The nanobody in this series covered a patch of a putative pterin-4-alpha-carbinolamine dehydratase where a loop ran beside the face of a β-sheet. The loop offered a proline and exposed backbone, while the strands mixed hydrophobic, polar and charged side chains. Every structure and effect on binding here was computed, not measured.

Target: MVHKLTSEERKTRLERLPQWSAVPGRDAIQRSLRFADFNEAFGFMTRVAIKAQEMNHHPEWFNVYNRVDVTLSTHDADGLTERDIELALFIDAVAAHARPAS

Starting nanobody: QVQLQESGGGLVQPGGSLRLSCAASGFIFGYYYMYWVRQAPEKGLEWVSTINYSGSNTYYKDSVKGRFTVSRDNAKNTLYLQMNSLKPEDAAQYYCAKHEFTDDGTIGPFESRGQGTQVTVSS

Predicted structure:
Amino acid sequence: MVHKLTSEERKTRLERLPQWSAVPGRDAIQRSLRFADFNEAFGFMTRVAIKAQEMNHHPEWFNVYNRVDVTLSTHDADGLTERDIELALFIDAVAAHARPAS
Amino acid sequence: QVQLQESGGGLVQPGGSLRLSCAASGFIFGYYYMYWVRQAPEKGLEWVSTINYSGSNTYYKDSVKGRFTVSRDNAKNTLYLQMNSLKPEDAAQYYCAKHEFTDDGTIGPFESRGQGTQVTVSS
């Protein structure tokens, strides 16, 4: 069964995720990323999609051209779980190696 | 420049209804989460409702669940708040707010909002 993070657990986990923000009114975190072009954004999304499928845990995301907004929450838990934290850390790692918008 | 203009406020009796509108311009409306927030006299801003890009997901402060409904029409660049069963504690200046990201990608504090529209509930 998926464990929803307590308030203290969330606070501790989010210290590792300084580029992610809480979504007002929802137990969810969001990060907006901008890449050099669409190819970089799509490559990022492809790498994240493969990891998400391995985890059986998929993001909500929005993409236009070089912008990708990623929102993470666990619907079955009605909030954040360790799966969201794991995927967020992976996203940060992938984003760190992608070419950013100039 | 981002412009948000709220309308539809007014004076209503307890149990009454109002529908607020927020006309948006200066940005691509459908690319952003939108919010309703409110401020009563001598109080801080209070989050009321959140709606995602398409309007498929909506979220509410507990005290308004079942009474308020947020919606959006992306073709008309307009955000709505249907307020039913109004109570004296709902009296406030209501603002729509655009979701903002800071330079580091975090969510900013509701700074992109309109001038607001006043809701007054007589007791």

Residues were numbered sequentially along each chain, without an antibody scheme. Each step made one mutation in the template, the best design up to that point.

## Step 1: Y31→D

In the binder's CDR1, Y31 lay against target F62 and V64, and its backbone hydrogen-bonded to target R67. Aspartate was strongly disfavored by the calculation. The variant could not be placed reliably, probably because a small, charged group suited that hydrophobic patch poorly.

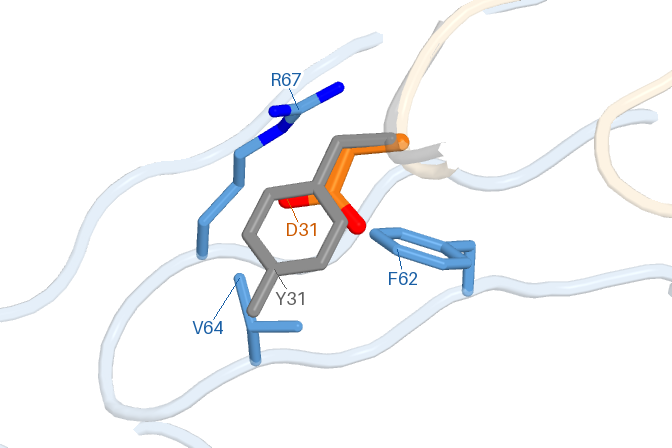
Y31→D laid onto the earlier design's pose, with the old side chain gray, the new one orange and target F62, V64 and R67 blue. Only one of the repeated predictions is pictured each time, with dashes for its possible hydrogen bonds; the text goes by what most predictions agree on, which may be fewer bonds.

## Step 2: P109→Y

P109, in CDR3, had no consistent contact with the target. With tyrosine, predicted affinity was higher, and this became the template. The new residue rested against target S21, A22 and P24 and hydrogen-bonded to Q30 and the A22 backbone, while nearby CDR3 contacts shifted. A large ring with a polar tip apparently reached surface that proline could not.

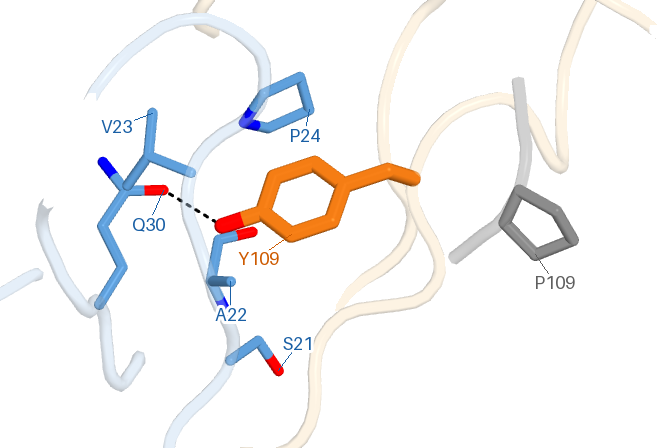
P109→Y with target S21, A22, P24 and Q30.

## Step 3: Y35→E

The ring of CDR1's Y35 leaned on target P24. Glutamate lowered predicted affinity sharply and left no trustworthy binding pose. Aromatic rings pair well with proline, and a carboxylate was likely a poor substitute.

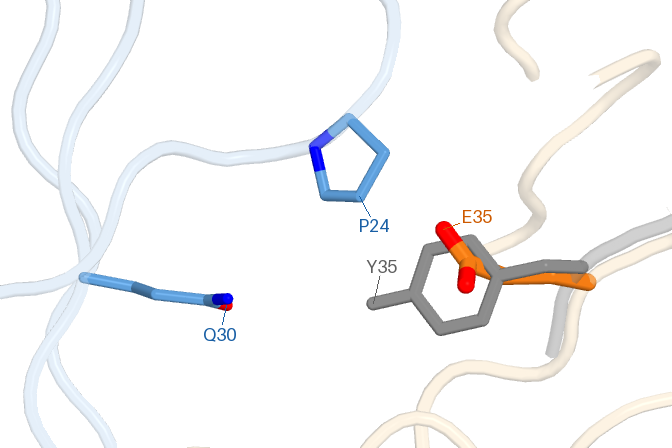
Y35→E with target P24 and Q30.

## Step 4: Y32→M

Binder Y32, also in CDR1, only grazed target R67. The calculation disfavored methionine. It brushed R67 just as lightly, so the contacts did not explain the loss.

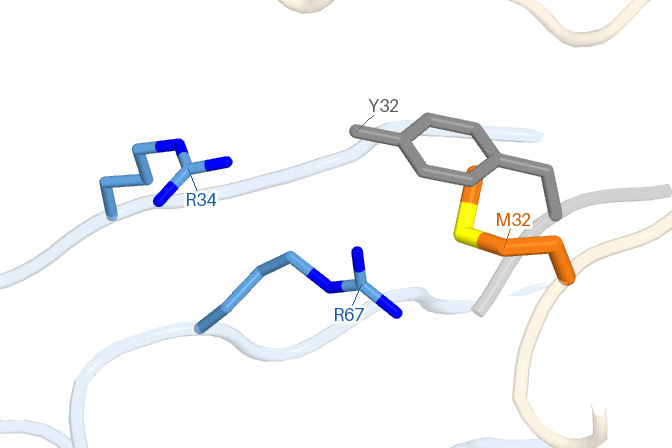
Y32→M with target R34 and R67.

## Step 5: D104→E

CDR3's D104 made glancing contact with target Q19 and R31. Lengthening it to glutamate left predicted affinity about the same, and the template kept aspartate. Glutamate skimmed only Q19, and a swap that preserved charge presumably mattered little at the periphery.

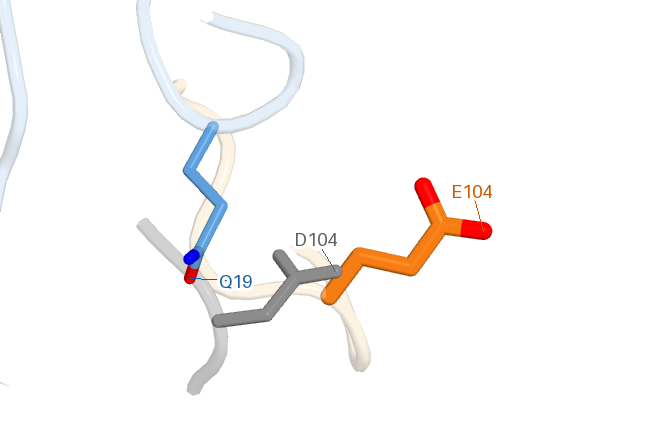
D104→E with target Q19.

## Step 6: Y31→F

This mutation removed the hydroxyl from binder Y31, the residue covering target F62 and V64. The calculation showed no real preference, so tyrosine stayed. Phenylalanine retained both contacts and the backbone hydrogen bond to target R67, suggesting that the ring was the useful part of the side chain.

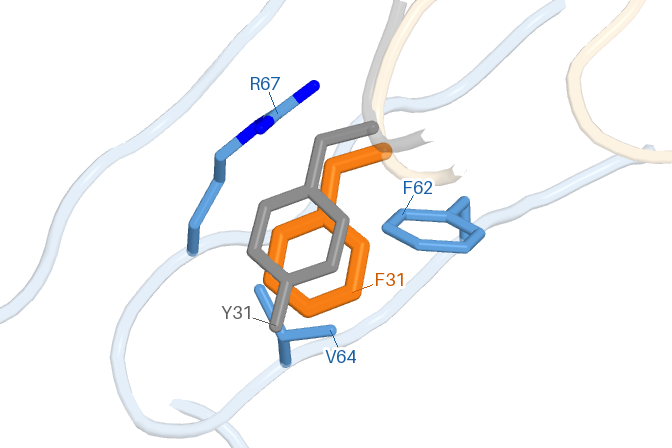
Y31→F with target F62, V64 and R67.

## Step 7: H99→Q

H99 in CDR3 had hydrogen-bonded to target Q30 in the starting design but had no stable partner in the current template. Glutamine was strongly favored by the calculation and joined Y109 in the template. It formed a hydrogen bond to Q30, perhaps because its flexible amide found a better angle than the histidine ring. Neighboring contacts also rearranged, with binder F101 trading target R67 for Q30.

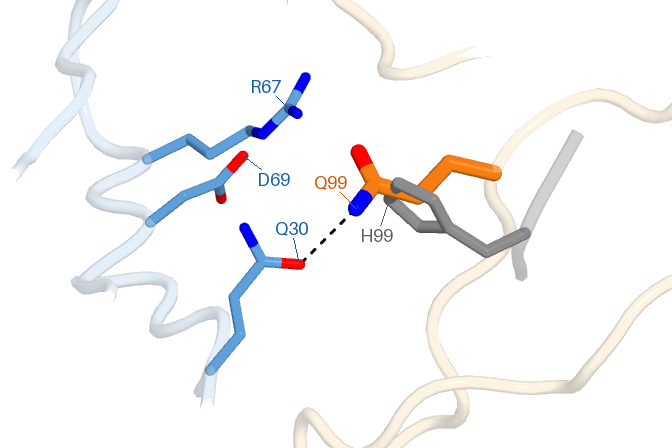
H99→Q with target Q30, R67 and D69.

## Step 8: I107→V

I107 in CDR3 sat against target S21 and hydrogen-bonded to it through its own backbone. Predicted affinity was lower with valine. Both interactions survived, leaving no clear explanation, although the smaller side chain may have fitted less snugly.

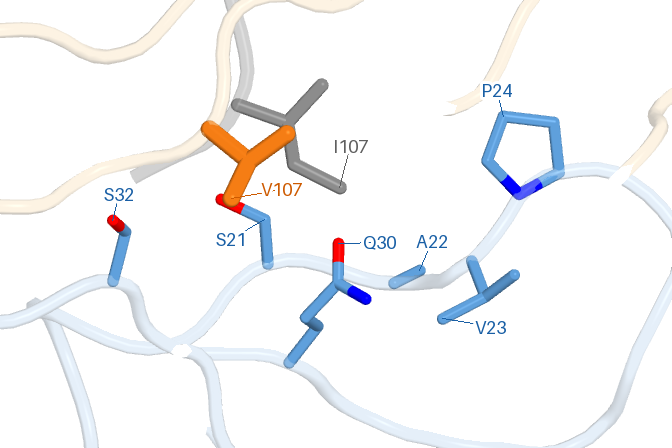
I107→V with target S21, A22, Q30 and S32.

## Step 9: Y53→L

From CDR2, Y53 touched target F62 and D69 and hydrogen-bonded to the latter. Leucine brought a much lower predicted affinity. It still reached F62 but lost D69, and binder F101 slipped off target Q30. Hydrophobic contact alone seemed insufficient here.

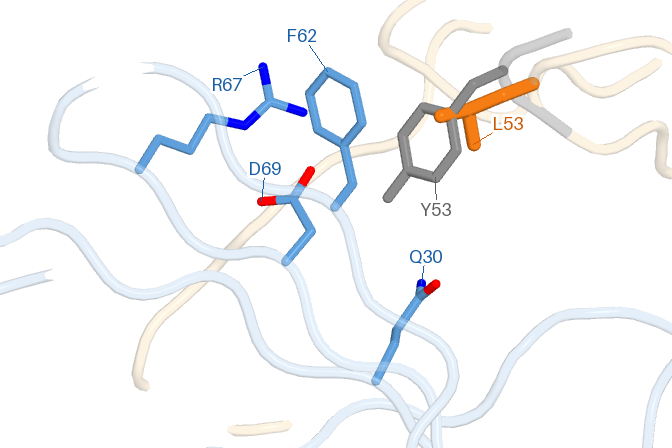
Y53→L with target Q30, F62 and D69.

## Step 10: G108→K

G108 in CDR3 made no lasting contact with the target. The calculation favored lysine, which was carried into the template. Lysine found no steady partner either, and binder Y33, F101 and Y109 lost their packing against target V23, Q30 and A22, respectively. The contacts did not account for the gain, though a change in loop shape or overall charge might have contributed.

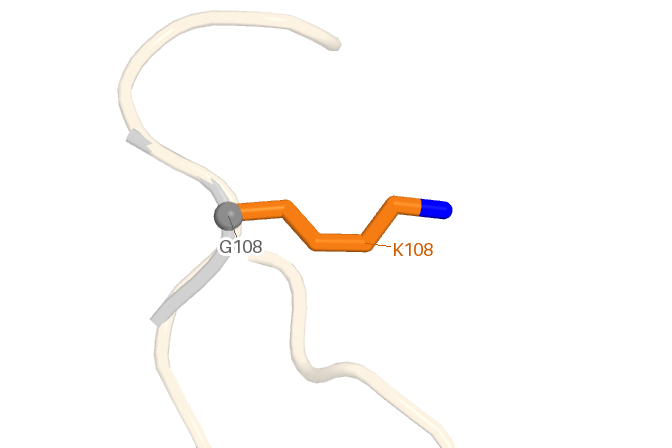
G108→K, with no target residue close enough to be drawn.

## Step 11: G105→S

CDR3's G105 shared a backbone-to-backbone hydrogen bond with target S32. Serine was heavily disfavored by the calculation. Yet it kept that bond, added another to the S32 backbone and nestled against the residue, while binder Y109 gained contacts too. These additions did not explain the drop. The loop may have needed a backbone conformation that glycine adopts more easily.

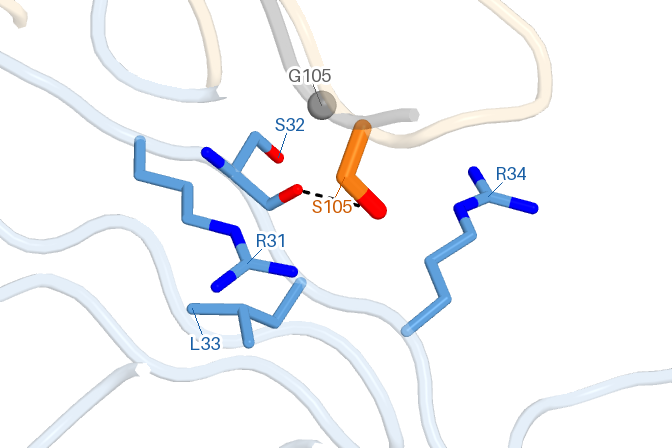
G105→S with target R31, S32, L33 and R34.

## Step 12: Y53→F

Here binder Y53, which bridged target F62 and D69, gave up only its hydroxyl. Predicted affinity fell steeply. Like leucine, phenylalanine held on to F62 and lost D69. Together, the two variants pointed to the hydroxyl's hydrogen bond with the aspartate as the key feature.

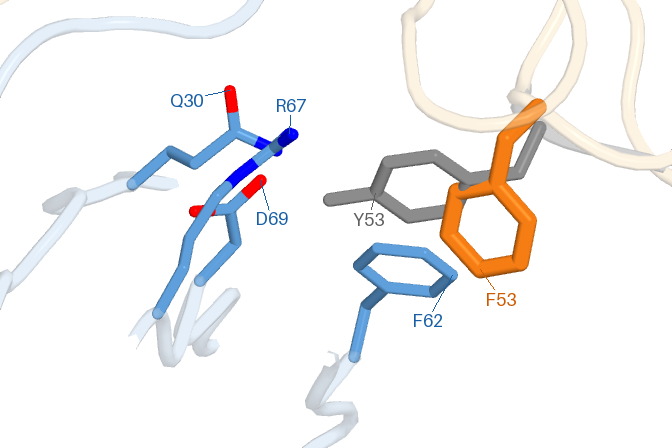
Y53→F with target F62, R67 and D69.

## Step 13: Y109→L

In this template, binder Y109 lay along target P24 and hydrogen-bonded to the A22 backbone. The calculation disfavored leucine. It preserved the proline contact but could not supply the hydrogen bond, a plausible reason for the loss.

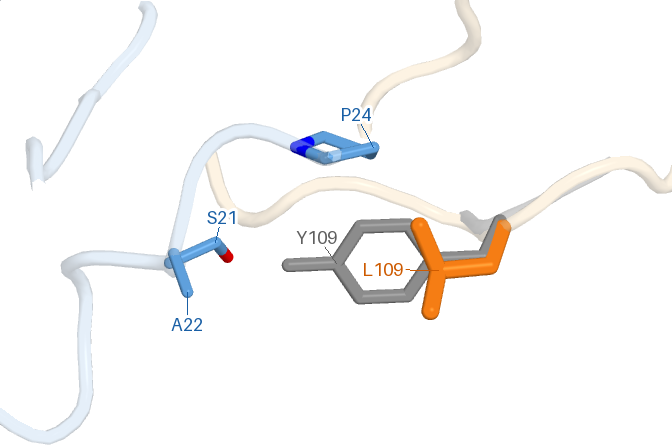
Y109→L with target S21, A22 and P24.

## Step 14: Y31→F

Phenylalanine again replaced binder Y31 over target F62 and V64, now in a template carrying Q99 and K108. Predicted affinity was essentially unchanged, and tyrosine was retained. The ring contacts and the backbone bond to target R67 persisted, so the hydroxyl again looked dispensable.

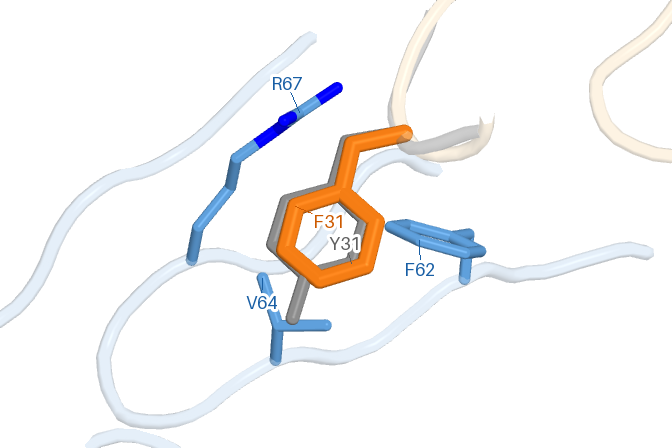
Y31→F beside target F62, V64 and R67.

## Step 15: F101→W

F101 in CDR3 rested on target S32 and D69. Tryptophan was neither favored nor disfavored by the calculation, and phenylalanine remained in the template. The larger ring kept S32 and exchanged D69 for target Q30, apparently an even trade.

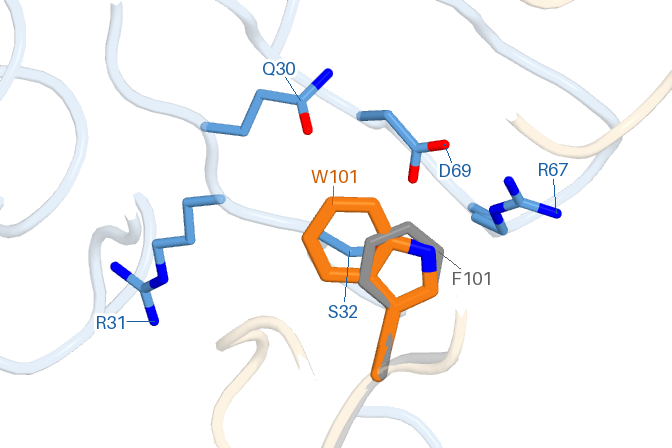
F101→W with target Q30, S32 and D69.

## Step 16: F101→R

The same binder phenylalanine, lying over target S32 and D69, was changed to arginine. Predicted affinity was far lower. Arginine touched S32 and hydrogen-bonded to its backbone, but also pressed against the positively charged target R34. Among other shifts, binder Q99 lost its hydrogen bond to target Q30. Charge repulsion and that disruption probably outweighed the new contacts.

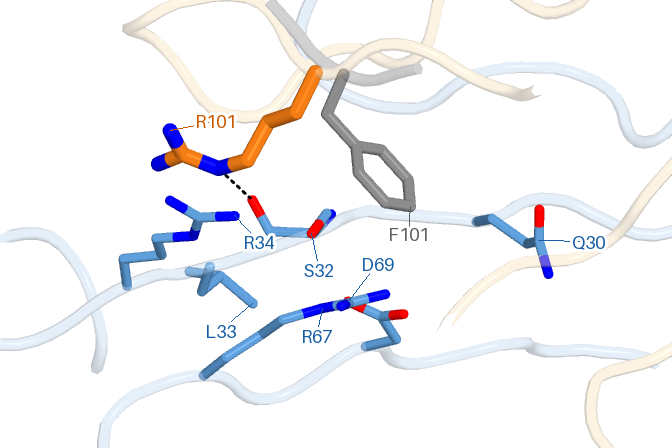
F101→R with target Q30, S32, R34 and D69.

## The top-ranked design

The best design combined P109→Y, H99→Q and G108→K. Its predicted affinity was far higher than that of the starting nanobody, and its interface was modelled with confidence.

Final nanobody: QVQLQESGGGLVQPGGSLRLSCAASGFIFGYYYMYWVRQAPEKGLEWVSTINYSGSNTYYKDSVKGRFTVSRDNAKNTLYLQMNSLKPEDAAQYYCAKQEFTDDGTIKYFESRGQGTQVTVSS

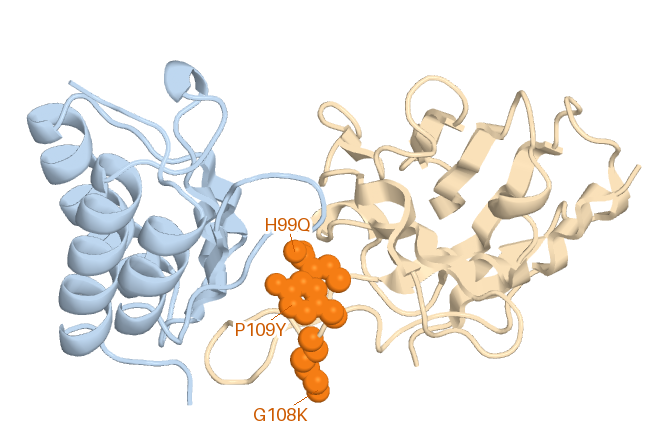
The final complex, with the target pale blue, the binder pale orange and the side chains that differ from the start as orange spheres.

## What this target wanted from a binder

On the target's strands, the predictions favored aromatic rings and well-placed hydrogen bonds. Binder position 31 took tyrosine or phenylalanine over target F62 and V64, whereas position 53 called for tyrosine, whose hydroxyl reached target D69. Glutamine was preferred at binder position 99, facing target Q30, and phenylalanine or tryptophan suited position 101, over target S32.

On the target's loop, the favored designs surrounded P24 with binder rings: Y35, Y109, W47 and F110, the last two untested. Tyrosine at 109 also hydrogen-bonded to the target backbone. Elsewhere in the binder, the calculation preferred Y32, G105, I107 and K108, for reasons the contacts left unclear.

The predictions argued most strongly against acidic residues at binder positions 31 and 35, arginine at 101 beside target R34, and losing the hydroxyl at 53. They also strongly disfavored serine in place of binder G105, despite the contacts it added.